The target is glucokinase (glk) from Thermotoga maritima: MPKLKLIGVDLGGTTFSVGLVSEDGKILKKVTRDTLVENGKEDVIRRIAETILEVSDGEEAPYVGIGSPGSIDRENGIVRFSPNFPDWHNVPLTDELAKRTGKKVFLENDANAFVLGEKWFGAGRGHDHIVALTLGTGIGGGVVTHGYLLTGRDGIGAELGHVVVEPNGPMCNCGTRGCLEAVASATAIRRFLREGYKKYHSSLVYKLAGSPEKADAKHLFDAARQGDRFALMIRDRVVDALARAVAGYIHIFNPEIVIIGGGISRAGEILFGPLREKVVDYIMPSFVGTYEVVASPLVEDAGILGAASIIKERIGG

The starting binder is a nanobody, numbered sequentially along its chain: EVQLVESGGGLVQPGGSLRLSCAASFFFFQWSDMYWVRQAPGKGLEWVSEISMNSQFTEYPDSVKGRFTISRDNAKNTLYLQMNSLRPEDTAVYYCARDEYDTETGEYTFDVRGQGTLVTVSS

Computed backbone of the complex, before any changes:
Amino acid sequence: MPKLKLIGVDLGGTTFSVGLVSEDGKILKKVTRDTLVENGKEDVIRRIAETILEVSDGEEAPYVGIGSPGSIDRENGIVRFSPNFPDWHNVPLTDELAKRTGKKVFLENDANAFVLGEKWFGAGRGHDHIVALTLGTGIGGGVVTHGYLLTGRDGIGAELGHVVVEPNGPMCNCGTRGCLEAVASATAIRRFLREGYKKYHSSLVYKLAGSPEKADAKHLFDAARQGDRFALMIRDRVVDALARAVAGYIHIFNPEIVIIGGGISRAGEILFGPLREKVVDYIMPSFVGTYEVVASPLVEDAGILGAASIIKERIGG
Amino acid sequence: EVQLVESGGGLVQPGGSLRLSCAASFFFFQWSDMYWVRQAPGKGLEWVSEISMNSQFTEYPDSVKGRFTISRDNAKNTLYLQMNSLRPEDTAVYYCARDEYDTETGEYTFDVRGQGTLVTVSS
């Protein structure tokens, strides 16, 4: 009998991607489209459904997992609201896609889908207690405890990027100050680099980037590897913020593994070495040696694989 | 809320010296670039010194360069300004300020500052 394939939908505000995924996590086919949010909800749903049918044509793929930004009702497959889709209010996304595709559709929040992707296909395989962060434009997080996704009372738990790590620190888009996201995200790093140019314009960061407007996390970490003092200052601030947050997650969740993904995680040991050391400064002695802190192996495919893993979680459980 | 408390001001003769201190609390001082700014009677705020979080970068306007020295002690959450060869035109209220970036204007502001300490340079 042929093995069933999985369909993962990575829904974003600018683009969406649909992947046909083998049971062991290989992407067999991938199609990316502009989301075109401005054309309205019905157009977006129709285009997702058409792309699902295109990707799965001729394949045994009866299930779809979809990761969506925003607040979701996972039980009923509803997107309650999202900043990425301003006209979406309680959209019955899974029912609408099921109607158009003839497939069974499962919905999860995109950050939660990330930790599920790590559990089923990534560094979380074989672990029942996982904390995962994705360090991108913002900071998303997810938690698996006792083998199950942690969702909280209202399904909105594990907002790991919004723990306060710097009292009265930088403004966060969530409306508070000093969130992990406001210090350690790619957006935060770009802001520090842009803000710093007038004072630190001789830094190697700006030579590598060619201008302050182009300076980003890659240039920061490349300069830090070469001993640039400004780059090391910002790296140390990012490391301290991450270490404080991760120490908190270790104390609360007692994880076997802490997985860090997103573009920033590609920095390697210039980030992870100091991070692992600094975490030890912030944890109780009883937690030393109980966890690992690792980079995600799922880099560019994390969105599709996370979405496909929703199927494995809902059916395989 | 952020708290900055300046001290060390007073009356001094021209050519004299003063050392100002600023105690910082309720934020991570070590991750903030810091300023001294001053306001002479009837004037706007004038930048007089800046220092980076790790003390690697300091800067002064020409009006005080060579006479004023900014320093910091991150372990004590304290900013300093050593003022030498003081002149009557240095008379002002001196403020310690935390670096703030205004996203709307794209400029640094001095809005996060203490109550100030008065320096009077007079015979």

All structures and binding effects described here are computed predictions, not measurements.

## Variant 1: F28E+D99Y

Introduced into the binder, F28E+D99Y gives a predicted affinity that is severely compromised. In the starting design, Phe28 in CDR1 rests against the target's Glu166, Pro167 and Arg244, while Asp99 in CDR3 forms a salt bridge with target Lys199.

The variant cannot be placed reliably on the target. Putting a carboxylate near Glu166 and taking one away from Lys199 could both hurt, but their effects cannot be separated. The starting sequence remains the working design.

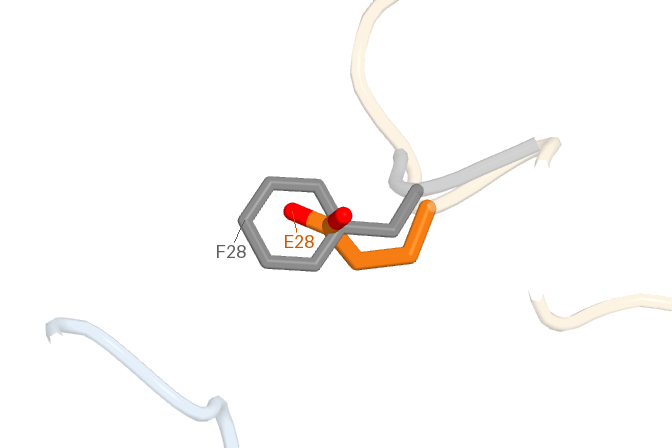
F28E with the old binder laid onto the new pose, the old side chain gray and the new one orange; target residues, blue in other close-ups, are too distant to draw. Only one of the repeated predictions is pictured each time, with dashes for its possible hydrogen bonds; the text counts only contacts that most of the models share.

## Variant 2: N54Y+F57Y

As a variant of the working design, N54Y+F57Y is predicted to be a far weaker binder. Both positions lie in CDR2, where Asn54 sits against target Met233 and Phe57 only grazes target Lys199.

Again, no dependable binding mode emerges. Tyrosine may be too bulky at position 54, though the added hydroxyl at 57 could also be responsible. Neither is kept.

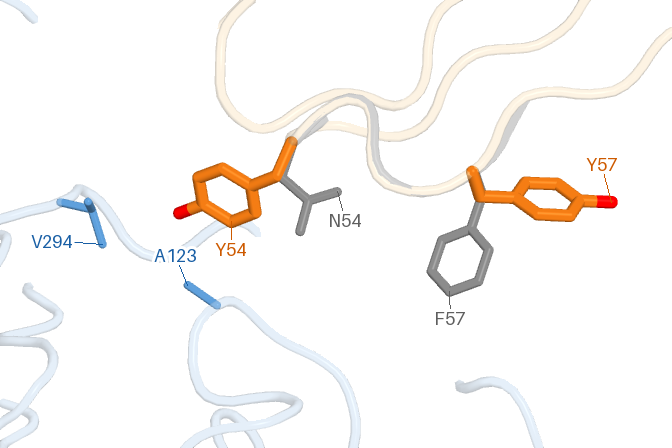
N54Y+F57Y with the old binder laid onto the new pose, showing target Ala123 and Val294.

## Variant 3: S52M+N54S

The computed verdict on S52M+N54S is greatly reduced binding. Before the change, these CDR2 residues touch the target's Tyr200 and Met233, respectively; afterward, the pose is too uncertain to assign contacts.

A long methionine might crowd Tyr200, and a short serine might lose touch with Met233. The working design stays as it is.

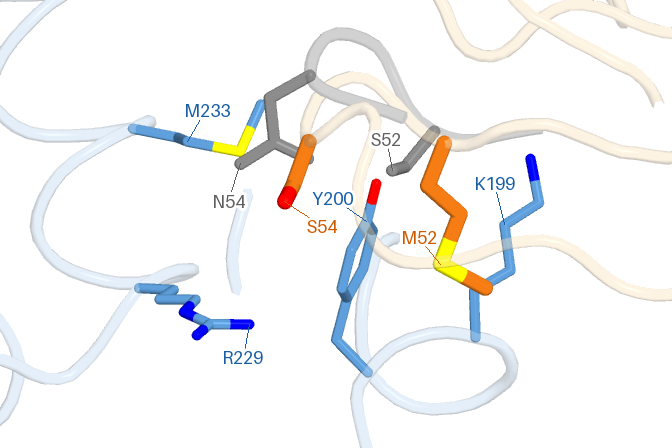
S52M+N54S beside target Lys199, Tyr200, Arg229 and Met233.

## Variant 4: N54D+T103W

If N54D+T103W is applied to the binder, binding is expected to go up. Asp54 keeps the contact with target Met233 and now also lies against target Arg229, forming a salt bridge. Aspartate is nearly the same shape as asparagine, so it adds a complementary charge without needing more room.

In CDR3, Thr103 has no lasting contact, whereas the larger Trp103 reaches target Arg191, whose long side chain suits a broad aromatic ring. Either substitution or both may supply the gain, and both enter the working design.

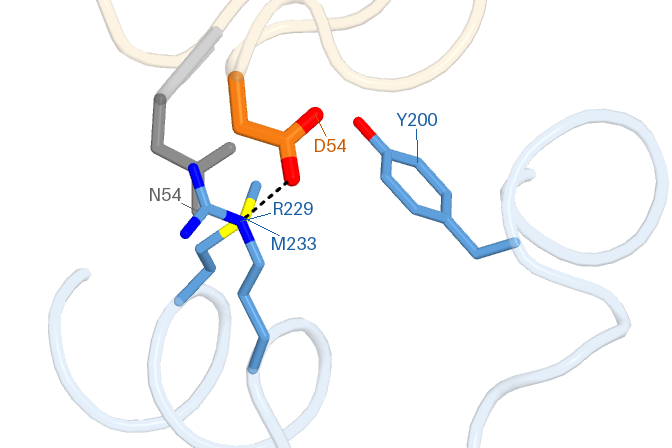
N54D with target Tyr200, Arg229 and Met233.

## Variant 5: S32F

Placed in CDR1, S32F leaves predicted affinity about the same. Ser32 has no stable partner, and the phenylalanine ring merely brushes the target's Glu166, Asn168, Gly169 and Arg237. It cannot hydrogen bond to this polar patch.

Elsewhere, binder Asp33 loses its hydrogen bond to target Tyr200, Asp54 its close packing with Arg229, and Asp99 its salt bridge to Lys199, with no evident net cost. The working design keeps serine.

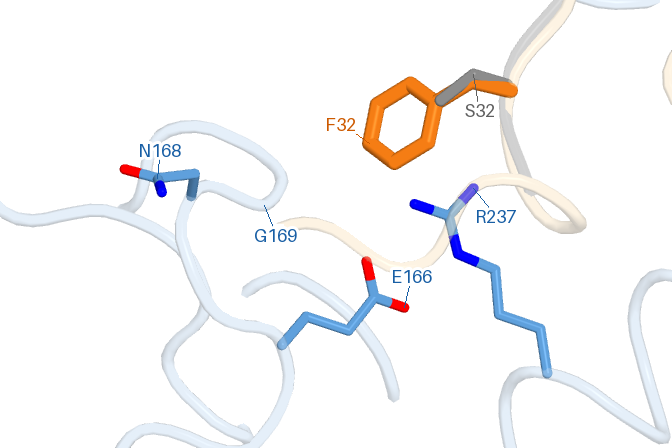
S32F near target Glu166, Asn168, Gly169 and Arg237.

## Variant 6: F26M

The F26M variant is modelled as an equally effective binder. This CDR1 residue hydrogen bonds to target Asn168 through its backbone, which methionine does just as phenylalanine does. That probably explains the tolerance.

Binder Tyr101 and Trp103 also pick up contact with target Arg194, without a clear benefit. The substitution is not carried forward.

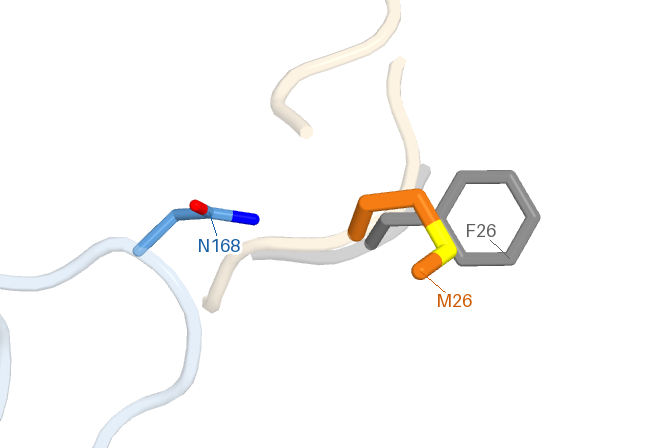
F26M next to target Asn168.

## Variant 7: S32Y

For S32Y, the predicted verdict is improved binding. Where serine makes no lasting contact, Tyr32 hydrogen bonds to both Glu166 and Arg237 on the target. Phenylalanine offers the same ring with no gain, so the hydroxyl is the likely difference: it can donate to a carboxylate and accept from an arginine.

CDR3 also engages more fully. Trp103 reaches target Arg194, while target Lys198 gains a hydrogen bond to the Gly106 backbone and a salt bridge with Glu107. Binder Asp54 packs less closely with Arg229 but keeps the salt bridge. S32Y joins the working design.

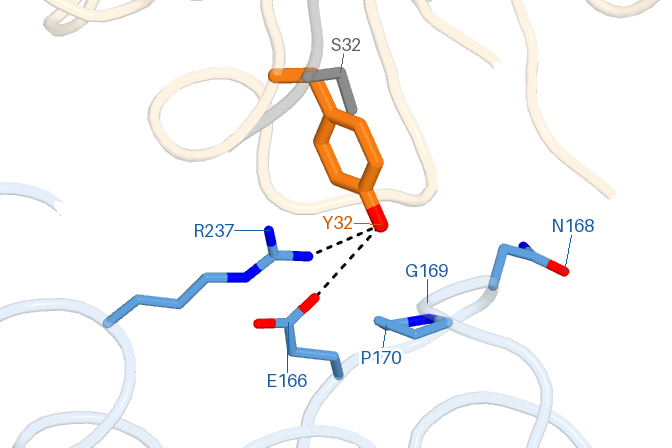
S32Y among target Glu166, Asn168, Gly169, Pro170 and Arg237.

## Variant 8: F28G

With F28G applied, computed binding stays flat. Glycine gives up all of Phe28's contacts with the target's Glu166, Pro167 and Arg244 and makes no steady ones of its own.

The ring apparently contributes little overall, a reminder that touching the target does not always mean helping. The working design retains Phe28.

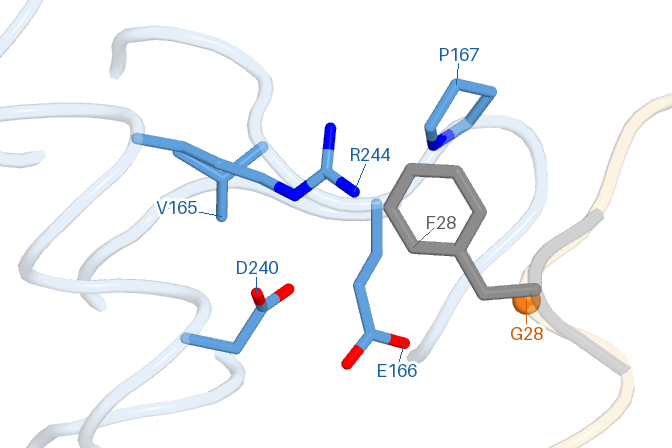
F28G with target Val165, Glu166, Pro167, Asp240 and Arg244.

## Variant 9: Y108W

Introduced into CDR3, Y108W gives a slightly lower predicted affinity. Tyr108 hydrogen bonds to the backbone of target Glu195 and lies along Lys198 and Lys199. Trp108 only leans on Glu195, suggesting that the indole cannot reproduce tyrosine's fit.

Other contacts shift too. Binder Met53 moves from target Met233 to Tyr200, and Glu50 gains a salt bridge to Lys198, while Trp31 loses Asp240 and Asp99 loses its bridge to Lys199. Tyrosine stays.

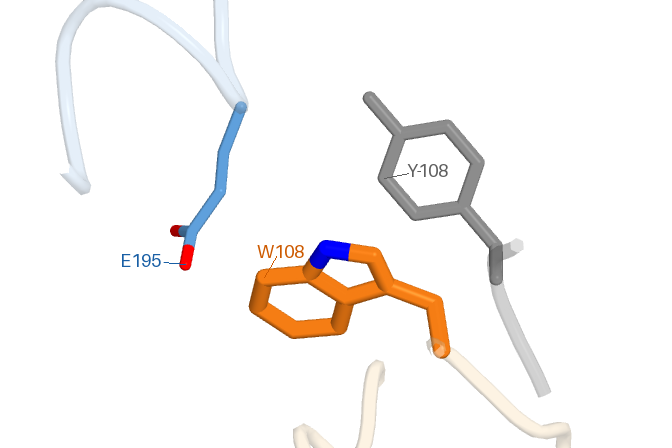
Y108W and target Glu195, with the old binder laid onto the new pose.

## Variant 10: S52V

As a variant of the working design, S52V is predicted to bind about equally well. Valine keeps serine's contact with target Tyr200 and adds Lys199, and the backbone of binder Met53 gains a hydrogen bond to Tyr200.

Losses may offset this: binder Trp31 leaves target Asp240, Glu50 loses its salt bridge to Lys199, and Gly106 its hydrogen bond to Lys198. A small branched residue is tolerated, but it is not adopted.

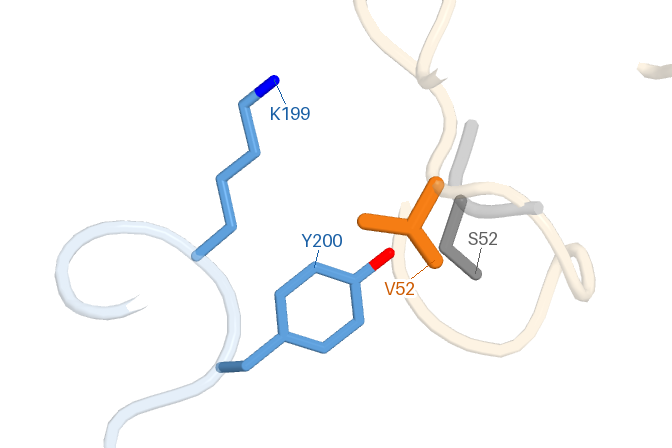
S52V against target Lys199 and Tyr200.

## Variant 11: F28I

The modelled verdict on F28I is improved binding. Ile28 still sits against the target's Glu166 and Pro167 but, unlike phenylalanine, does not reach Arg244.

No new contact explains the gain. Since glycine does about as well as phenylalanine, perhaps the ring's packing carries a cost in fit that the more compact isoleucine avoids. F28I becomes part of the working design.

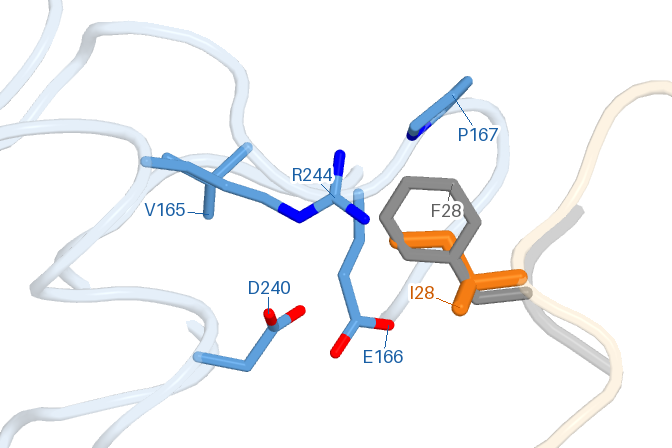
F28I with target Val165, Glu166, Pro167, Asp240 and Arg244.

## Variant 12: F26M+Y108W

If F26M+Y108W is applied, predicted binding goes down. Met26 preserves the backbone hydrogen bond to target Asn168. Trp108, however, only skims target Glu195, giving up tyrosine's hydrogen bond there and its contacts with Lys198 and Lys199.

Binder Asp99 and Glu107 lose their salt bridges to those lysines. Ser52 replaces Asp33 in hydrogen bonding to target Tyr200, while Asp33 settles against Lys199 and Gln56 bonds to Arg229. The earlier single substitutions point to Y108W as the likelier cause, although they were made in different backgrounds. The pair is dropped.

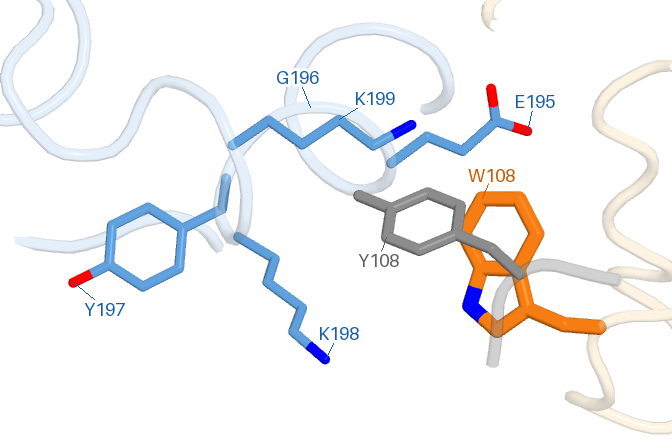
Y108W beside target Glu195, Gly196, Tyr197, Lys198 and Lys199.

## Variant 13: Y101H

Introduced into CDR3, Y101H conserves the predicted affinity. Histidine rests on target Glu195 as tyrosine does, so a smaller ring seems sufficient.

Binder Asp33 and Phe57 gain contact with target Lys199 as Glu50 packs less closely, and Gln56 gains a hydrogen bond to Arg229. These gains may balance the loss of the Asp54 and Asp99 salt bridges. The working design keeps Tyr101.

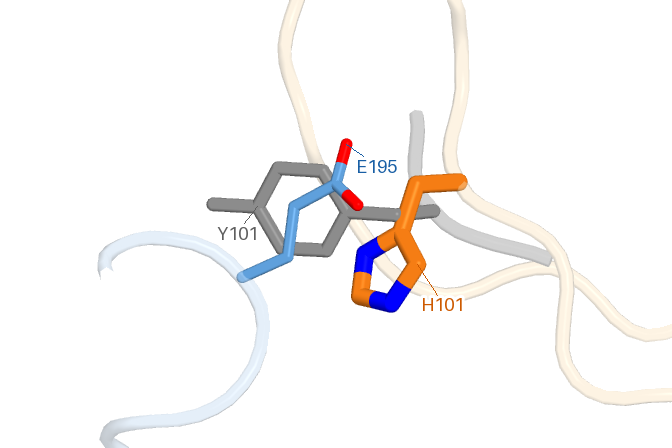
Y101H next to target Glu195.

## Variant 14: D54V

The D54V variant is expected to be a weaker binder. Valine maintains the contact with target Met233 but cannot form aspartate's salt bridge to Arg229.

This single substitution supports a role for negative charge at position 54. The same bridge disappears harmlessly with Y101H, but there other contacts may compensate, whereas here none appear. Asp54 stays.

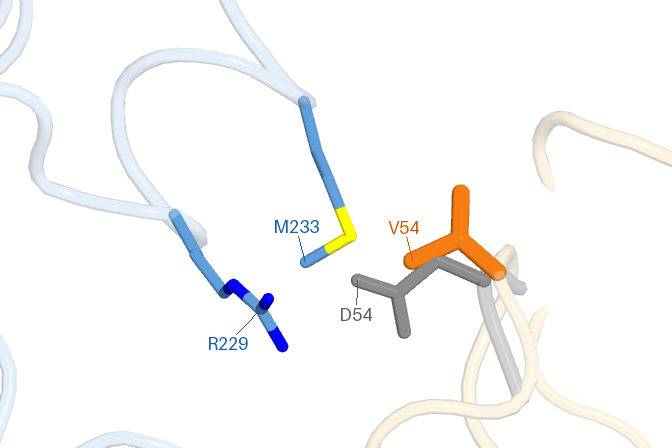
D54V with target Arg229 and Met233.

## What this target wants from a binder

The best design overall carries F28I+S32Y+N54D+T103W. It has a confidently modelled interface and is predicted to bind far better than the start.

Its sequence is: EVQLVESGGGLVQPGGSLRLSCAASFFIFQWYDMYWVRQAPGKGLEWVSEISMDSQFTEYPDSVKGRFTISRDNAKNTLYLQMNSLRPEDTAVYYCARDEYDWETGEYTFDVRGQGTLVTVSS

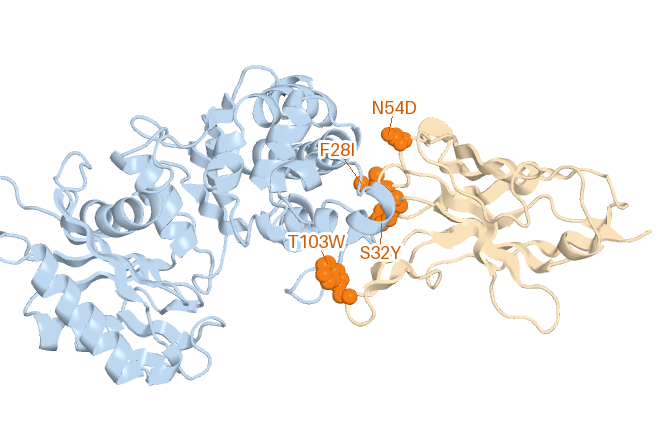
The whole final complex, with the target pale blue, the binder pale orange and the side chains that differ from the start as orange spheres.

The site is largely helical and rich in lysine and arginine, and the predictions favor meeting it with well-placed acids. Binder Asp54, opposite target Arg229, has the most direct support. Asp33, Glu50 and Asp99 pair with target Lys199, and Glu107 with Lys198, though none of these is tested alone.

In CDR1, the predictions favor tyrosine at 32 to bridge target Glu166 and Arg237, and a compact hydrophobic isoleucine at 28. Trp31, never varied, covers target Asp236, Arg237 and Asp240. In CDR3, they favor tyrosine at 108 for its bond to the target's Glu195 backbone. Trp103 lies across target Arg191, Arg194 and Glu195, but its benefit is seen only together with N54D.

Binder positions 26, 52 and 101 tolerate methionine, valine and histidine, respectively. The predictions argue against tryptophan at 108 and valine at 54, and most strongly against the pairs F28E+D99Y, N54Y+F57Y and S52M+N54S.